# Tuning a minibinder against TrmO

The starting design is a 93-residue minibinder that rests two helices against its target, the tRNA (N6-threonylcarbamoyladenosine(37)-N6)-methyltransferase TrmO from a Rhodospirillaceae bacterium. All structures and binding effects here are computed predictions and do not come from experiments.

Starting design: GEEERERRIKEILYEIHRDYARVFAKFEIPSEAEVNKAARIFTAYLRGETRDLDEPIRIAEELIEKLEKVGTPEAKEYLKRLKKLLAELKELQ

Target: MPQTASVTYIGKIITPYQNTDQCPGQARPENGTCQIVVNEEFAPAIQGLKIGGHIQVLYWFNQADRTALQRIPKWSKNNEMRGVFSIRSPMRPNPIALSTVEIFAIDENILTVTSMDCIDGTPLLDIKPYINQLEK

Binder helix 1 runs from the target's short helix at Pro29 and Glu30, across strand residues Phe104 and Glu102, to loop residue Ile51. Binder helix 2 meets target strand residues Ile14, Thr33, Ala105 and Asp107. Each mutant is compared with the parent sequence, meaning the best design so far.

## 1. Y14A + H17I + N36Y

How do these replacements, spread over both helices, fare?

Result: The mutant ranks far lower. In the parent, Tyr14 lies against target Pro29, Gly32, Thr33 and Phe104, His17 touches target Phe104, and Asn36 meets target Asp107. The mutant has no reliable pose. Losing the tyrosine ring is a plausible cause, though the replacements cannot be separated.

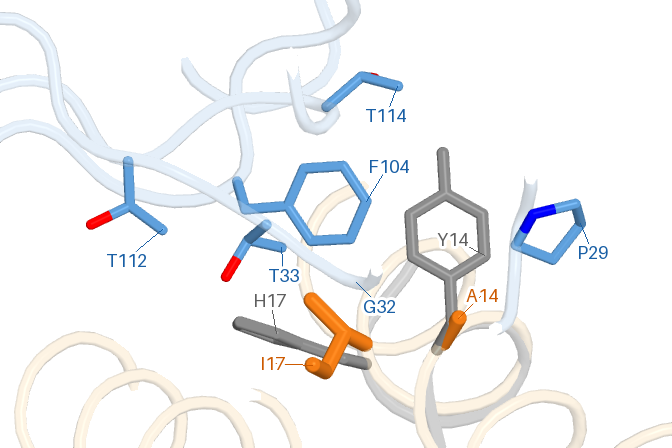
Y14A and H17I on the parent's pose near target Pro29, Thr33 and Phe104, with old side chains gray, new ones orange and target residues blue. Throughout, dashed lines are the polar contacts of just the one model drawn; the description keeps to bonds found in a majority of the models.

## 2. A21I + V35I + N36D

What follows from two larger hydrophobic side chains and a new acid?

Result: This mutant is expected to be a much weaker binder, and its placement is uncertain. Binder Ala21 originally sits against target Phe104, and Val35 against target Ile51 and Ala105. Isoleucines may crowd these spots, while Asp36 could repel target Asp107.

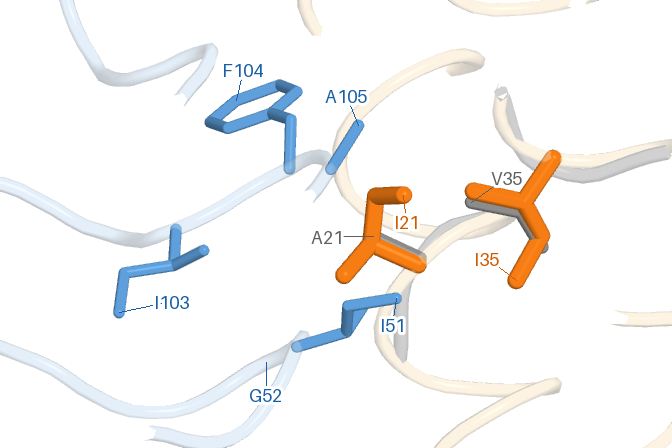
A21I and V35I on the parent's pose near target Ile51, Phe104 and Ala105.

## 3. E11R

What does reversing a charge on helix 1 do?

Result: The ranking is essentially unchanged, and the parent stays. Binder Glu11 and Arg11 both rest against target Glu30. Despite its opposite charge, the arginine forms no salt bridge there.

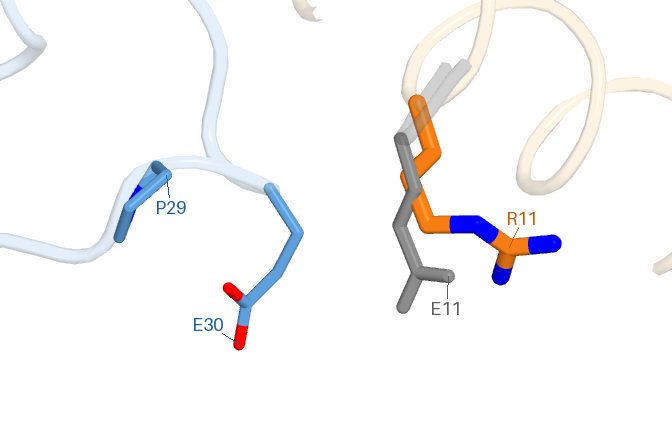
E11R beside target Pro29 and Glu30.

## 4. R22K

Can lysine stand in for arginine on helix 1?

Result: The mutant scores below the parent. Binder Lys22 keeps the salt bridge to target Glu102 but loses the packing that Arg22 adds. Binder Arg18 also gains a bridge to Glu102, which suggests that charge pairing does not make up for the fit of arginine's broad, flat tip.

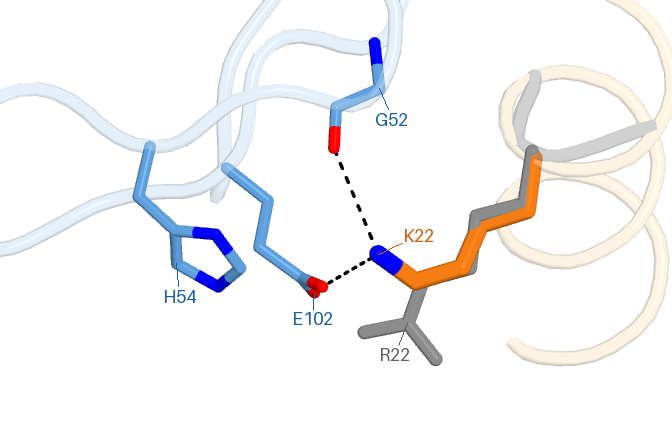
R22K near target Gly52, His54 and Glu102.

## 5. R18V

How does a short, branched side chain do here?

Result: The replacement is predicted to weaken binding greatly. From helix 1, Arg18 spans target Glu102 and Phe104, whereas Val18 reaches only Phe104. Arginine probably suits this spot because its long stem can lie against a ring while its positive tip approaches an acid.

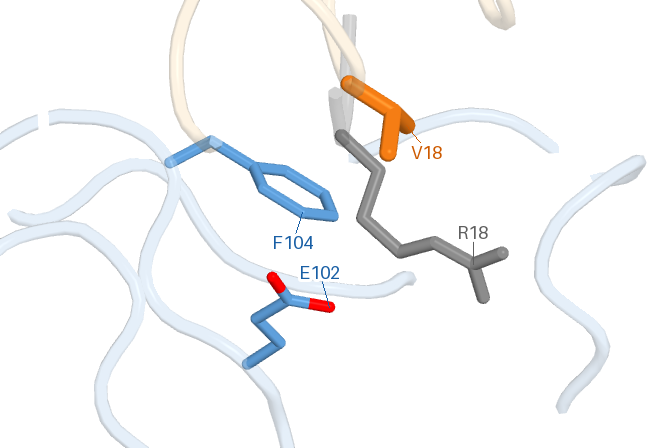
R18V beside target Glu102 and Phe104.

## 6. Y14R

What happens when arginine replaces this tyrosine?

Result: The predicted effect is strongly negative. Binder Tyr14 covers the patch from target Pro29 to Phe104, and with Arg14 no dependable pose emerges. A flexible, charged side chain seems a poor substitute for a flat ring on this uncharged surface.

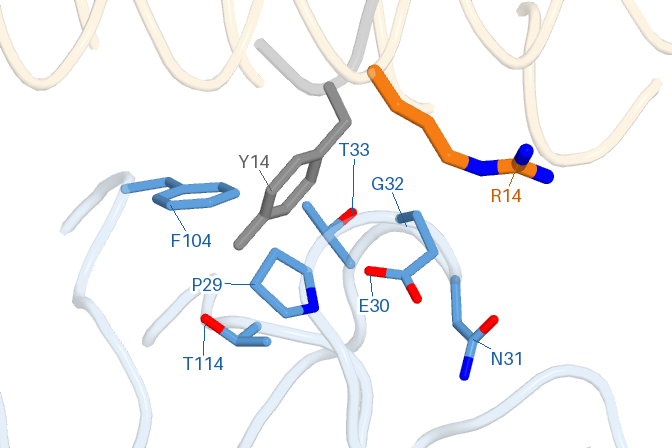
Y14R among target Pro29, Gly32, Thr33 and Phe104.

## 7. E32D

Does shortening an acid on helix 2 matter?

Result: The mutant ranks lower. Binder Glu32 only grazes target Ile51 and Ile106, and Asp32 makes no lasting contact. So small a loss hardly explains the outcome; aspartate's poorer fit to helices may contribute.

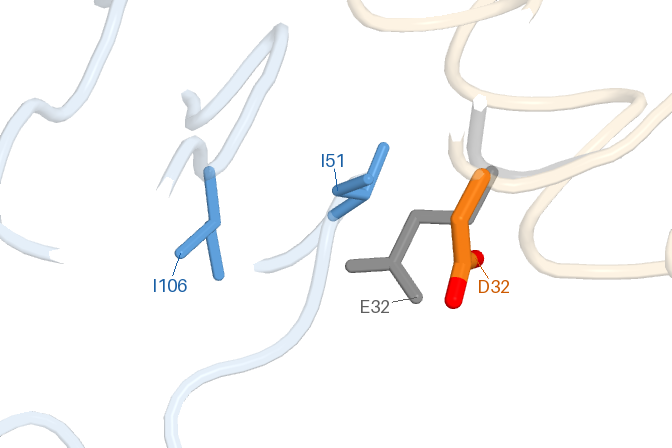
E32D near target Ile51 and Ile106.

## 8. R18W

How does a large aromatic side chain fare at position 18?

Result: The mutant scores far below the parent. Binder Arg18's contacts with target Glu102 and Phe104 give way to an uncertain pose. Both valine and tryptophan fare badly, so the site appears to favor arginine's reach and charge over hydrophobic bulk.

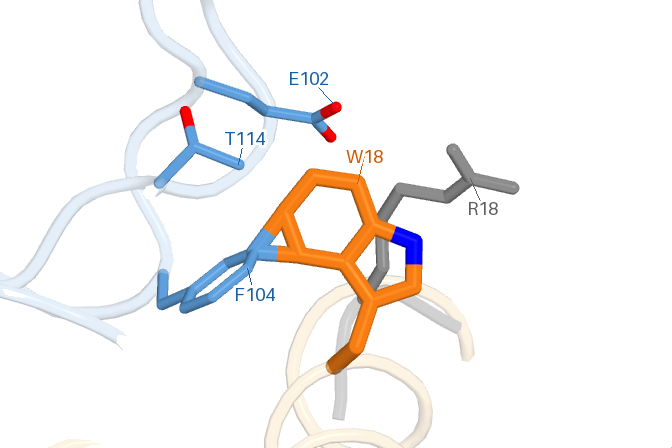
R18W near target Glu102, Phe104 and Thr114.

## 9. Y14M + H17S + A39Y

What if helix 1 loses two rings and helix 2 gains one?

Result: A much weaker binder is expected, with no trustworthy pose. The mutant removes the Tyr14 and His17 rings from target Phe104. It also puts tyrosine where Ala39 just brushes target Ala105 and Thr112, possibly too tight a space. Any of these could be responsible.

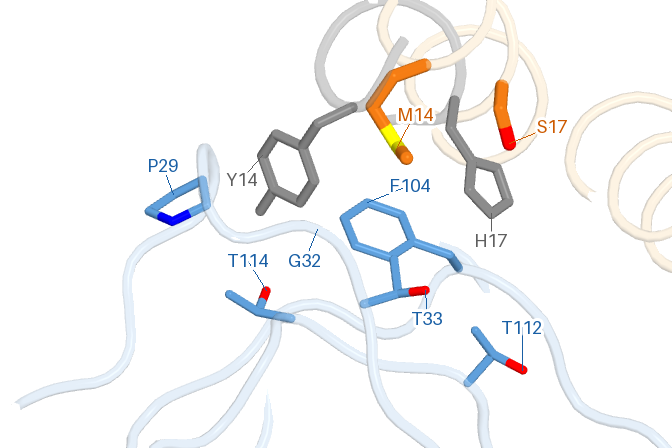
Y14M and H17S near target Thr33, Phe104 and Thr112.

## 10. E15V

What comes of trading an acid on helix 1 for valine?

Result: The predicted effect is neutral, so the parent is retained. Binder Glu15 skims target Pro29, and Val15 holds no steady contact. This position seems peripheral to the interface.

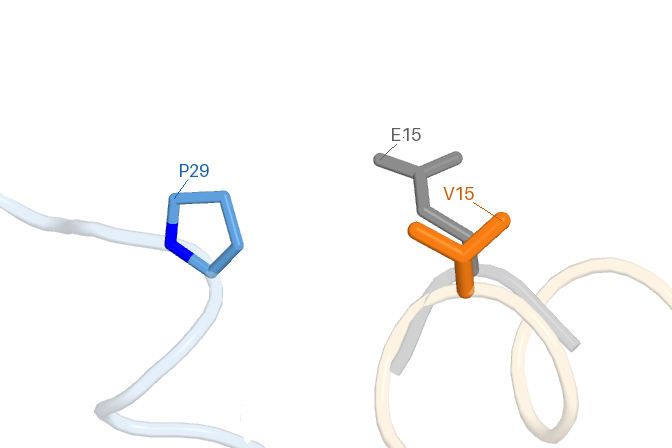
E15V near target Pro29.

## 11. R18V + A39I + R47K

How does R18V fare alongside two helix 2 replacements?

Result: The combination ranks far lower and cannot be placed with confidence. Binder Ile39 adds bulk near target Thr112, and Lys47 replaces an arginine that hydrogen-bonds to the backbone of target Ile14. R18V is already very costly alone, so little can be concluded about its companions.

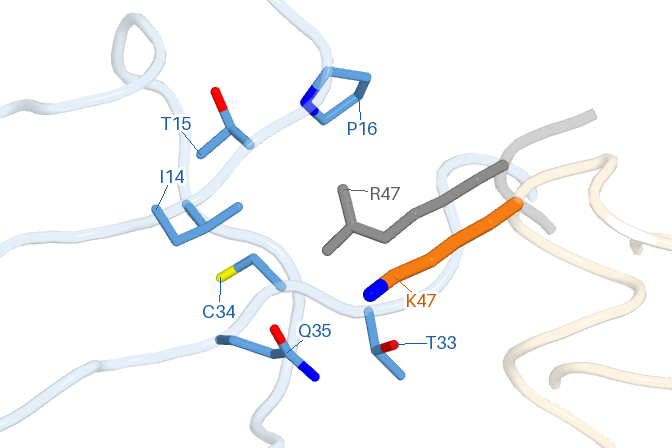
R47K near target Ile14, Thr15 and Pro16.

## 12. E11Y + R18F + F24I

What does rearranging the aromatic residues of helix 1 do?

Result: The mutant is predicted to weaken binding sharply, and its pose is unresolved. It alters the binder residues facing target Glu30, Glu102, Phe104 and Ile51. The loss of Arg18 fits the earlier results, although taking Phe24's ring away from target Ile51 may also matter.

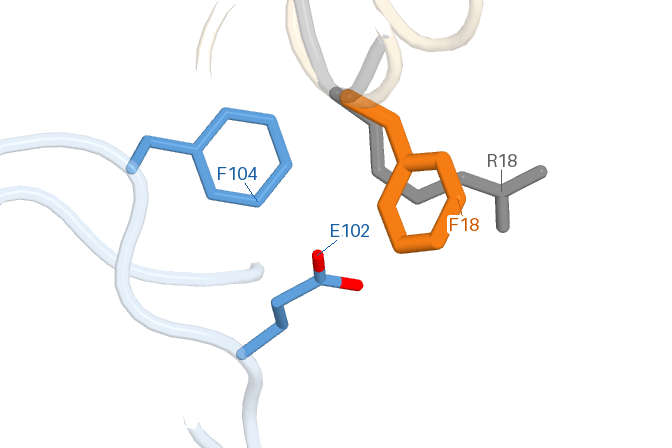
R18F on the parent's pose beside target Glu102 and Phe104.

## 13. Y14F + R22E + E32L

What follows from removing a hydroxyl and changing two charges?

Result: The mutant scores below the parent. Binder Phe14 keeps most of tyrosine's packing, exchanging target Thr33 for Thr114, while Leu32 still only grazes target Ile51 and Ile106. Binder Glu22 brings negative charge close to target Glu102, which now pairs with binder Arg18. That repulsion is a likely cost, but it is not tested alone.

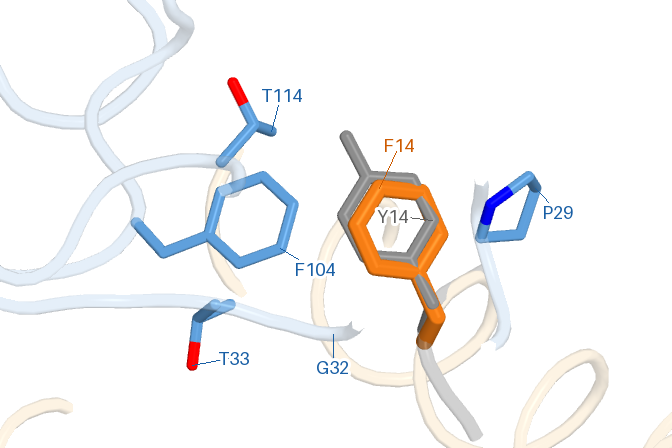
Y14F among target Pro29, Thr33, Phe104 and Thr114.

## 14. E11R + H17F + R47M

How does E11R fare with two hydrophobic replacements?

Result: The mutant is expected to be a stronger binder and becomes the parent sequence. Where His17 touches only target Phe104, Phe17 also reaches Thr33 and Thr112. Met47 gives up arginine's backbone hydrogen bond and lies along target Ile14, Thr15, Pro16 and Cys34. Arg11 shifts to target Asn31, and Val35 loses target Ile51.

Since E11R alone is neutral, the wider nonpolar packing at binder positions 17 and 47 probably explains the gain, though neither can be credited separately.

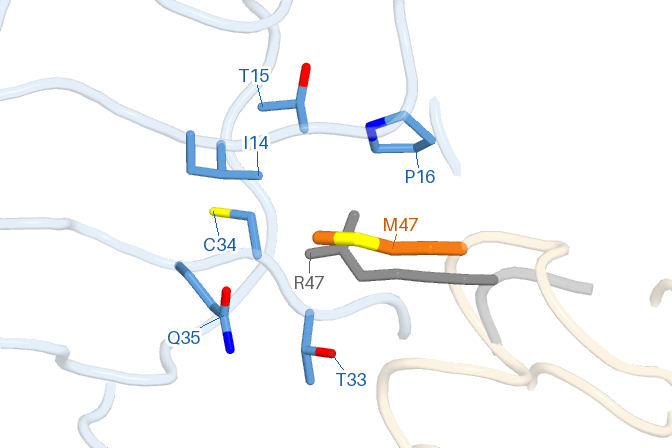
R47M beside target Ile14, Thr15, Pro16 and Cys34.

## 15. F17L + R22V + E32D

What do three smaller side chains do to the new parent?

Result: The predicted effect is heavily negative. Binder Leu17 keeps target Phe104 but loses Thr33 and Thr112. Val22 drops the salt bridge to target Glu102, and Asp32, unfavorable earlier, loses its light contacts. Binder Arg18 pairs with Glu102 and Tyr14 hydrogen-bonds to target Thr114, apparently without offsetting the losses.

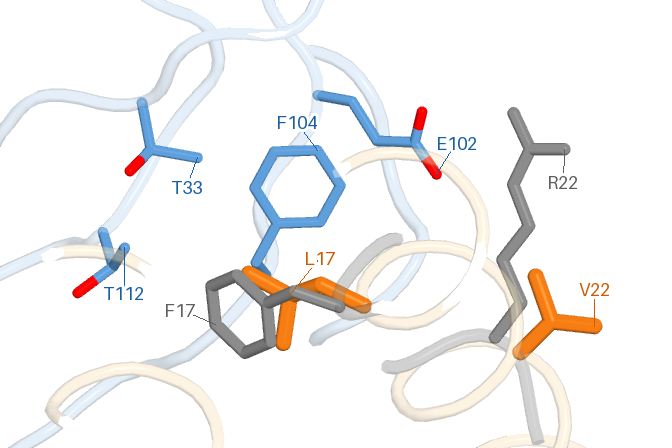
F17L and R22V near target Thr33, Glu102, Phe104 and Thr112.

## 16. L46F

How does phenylalanine compare with leucine on helix 2?

Result: L46F is predicted to strengthen binding and joins the parent sequence. Binder Leu46 touches target Thr33, while Phe46 also covers Gly32. Glycine leaves its backbone exposed, which plausibly suits a flat ring. Elsewhere, binder Tyr14 gains packing and a hydrogen bond with target Thr114, Lys10 reaches target Glu30, and Met47 loses target Cys34.

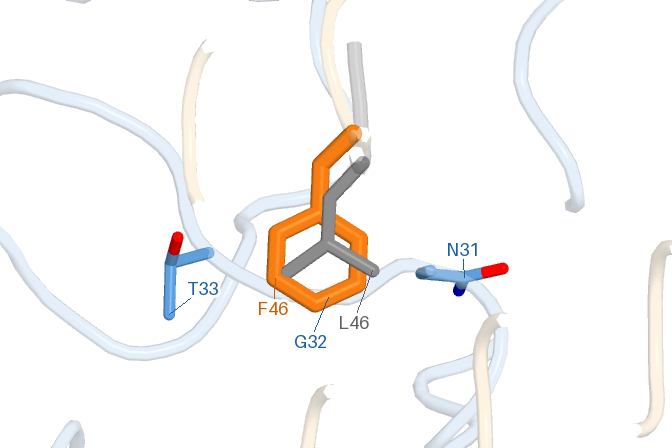
L46F beside target Asn31, Gly32 and Thr33.

## 17. R11E + F46Q + M47G

What happens with Glu11 restored and glutamine and glycine on helix 2?

Result: The mutant ranks lower, and the parent stands. Binder Gln46 still lies against target Gly32 and Thr33 and adds hydrogen bonds to Asn31 and Thr33. However, Gly47 abandons target Ile14, Thr15 and Pro16, Tyr14 loses target Thr114, and Glu11 sits near the like charge of target Glu30. The new hydrogen bonds do not seem to repay the lost packing, and glycine may also loosen the helix.

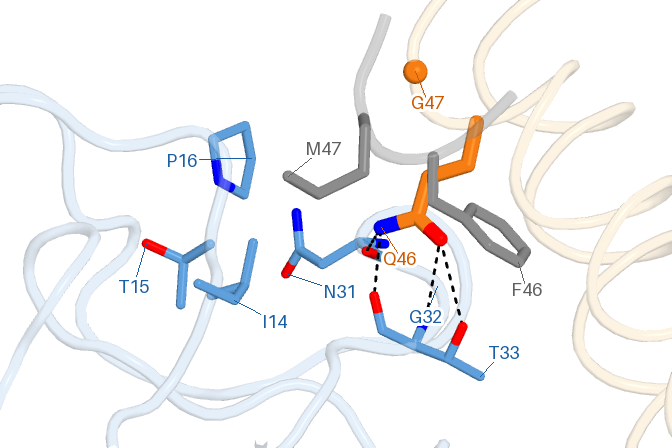
F46Q and M47G near target Ile14, Pro16, Gly32 and Thr33.

## What this target wants from a binder

The best design is mutant 16, which carries E11R + H17F + L46F + R47M. It ranks far higher than the starting design, and its modelled interface is confident.

Final design: GEEERERRIKRILYEIFRDYARVFAKFEIPSEAEVNKAARIFTAYFMGETRDLDEPIRIAEELIEKLEKVGTPEAKEYLKRLKKLLAELKELQ

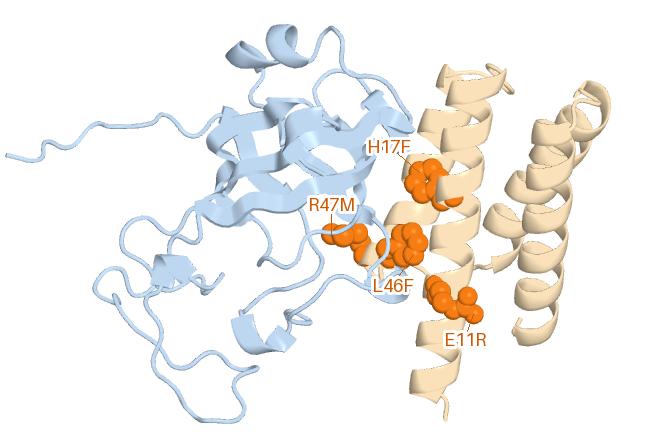
The final complex, with the target pale blue, the binder pale orange and side chains that differ from the start as orange spheres.

The predictions favor aromatic rings over the target's uncharged surface around Gly32, Thr33 and Phe104, supplied by binder Tyr14, Phe17 and Phe46. They also favor a flexible nonpolar side chain, Met47, along target Ile14 to Pro16. Support for Phe17 and Met47 comes only from combined replacements.

Near target Glu102, the predictions favor arginine at binder positions 18 and 22, and even lysine falls short at 22. Binder positions 11 and 15 appear tolerant.

The changes to avoid, by these predictions, are removing the ring at binder position 14, putting hydrophobic residues at 18 and shortening Glu32 to aspartate. Larger side chains at binder positions 21, 35 and 39, and acids facing target Glu102 or Asp107, also look risky, although each is seen only in combination.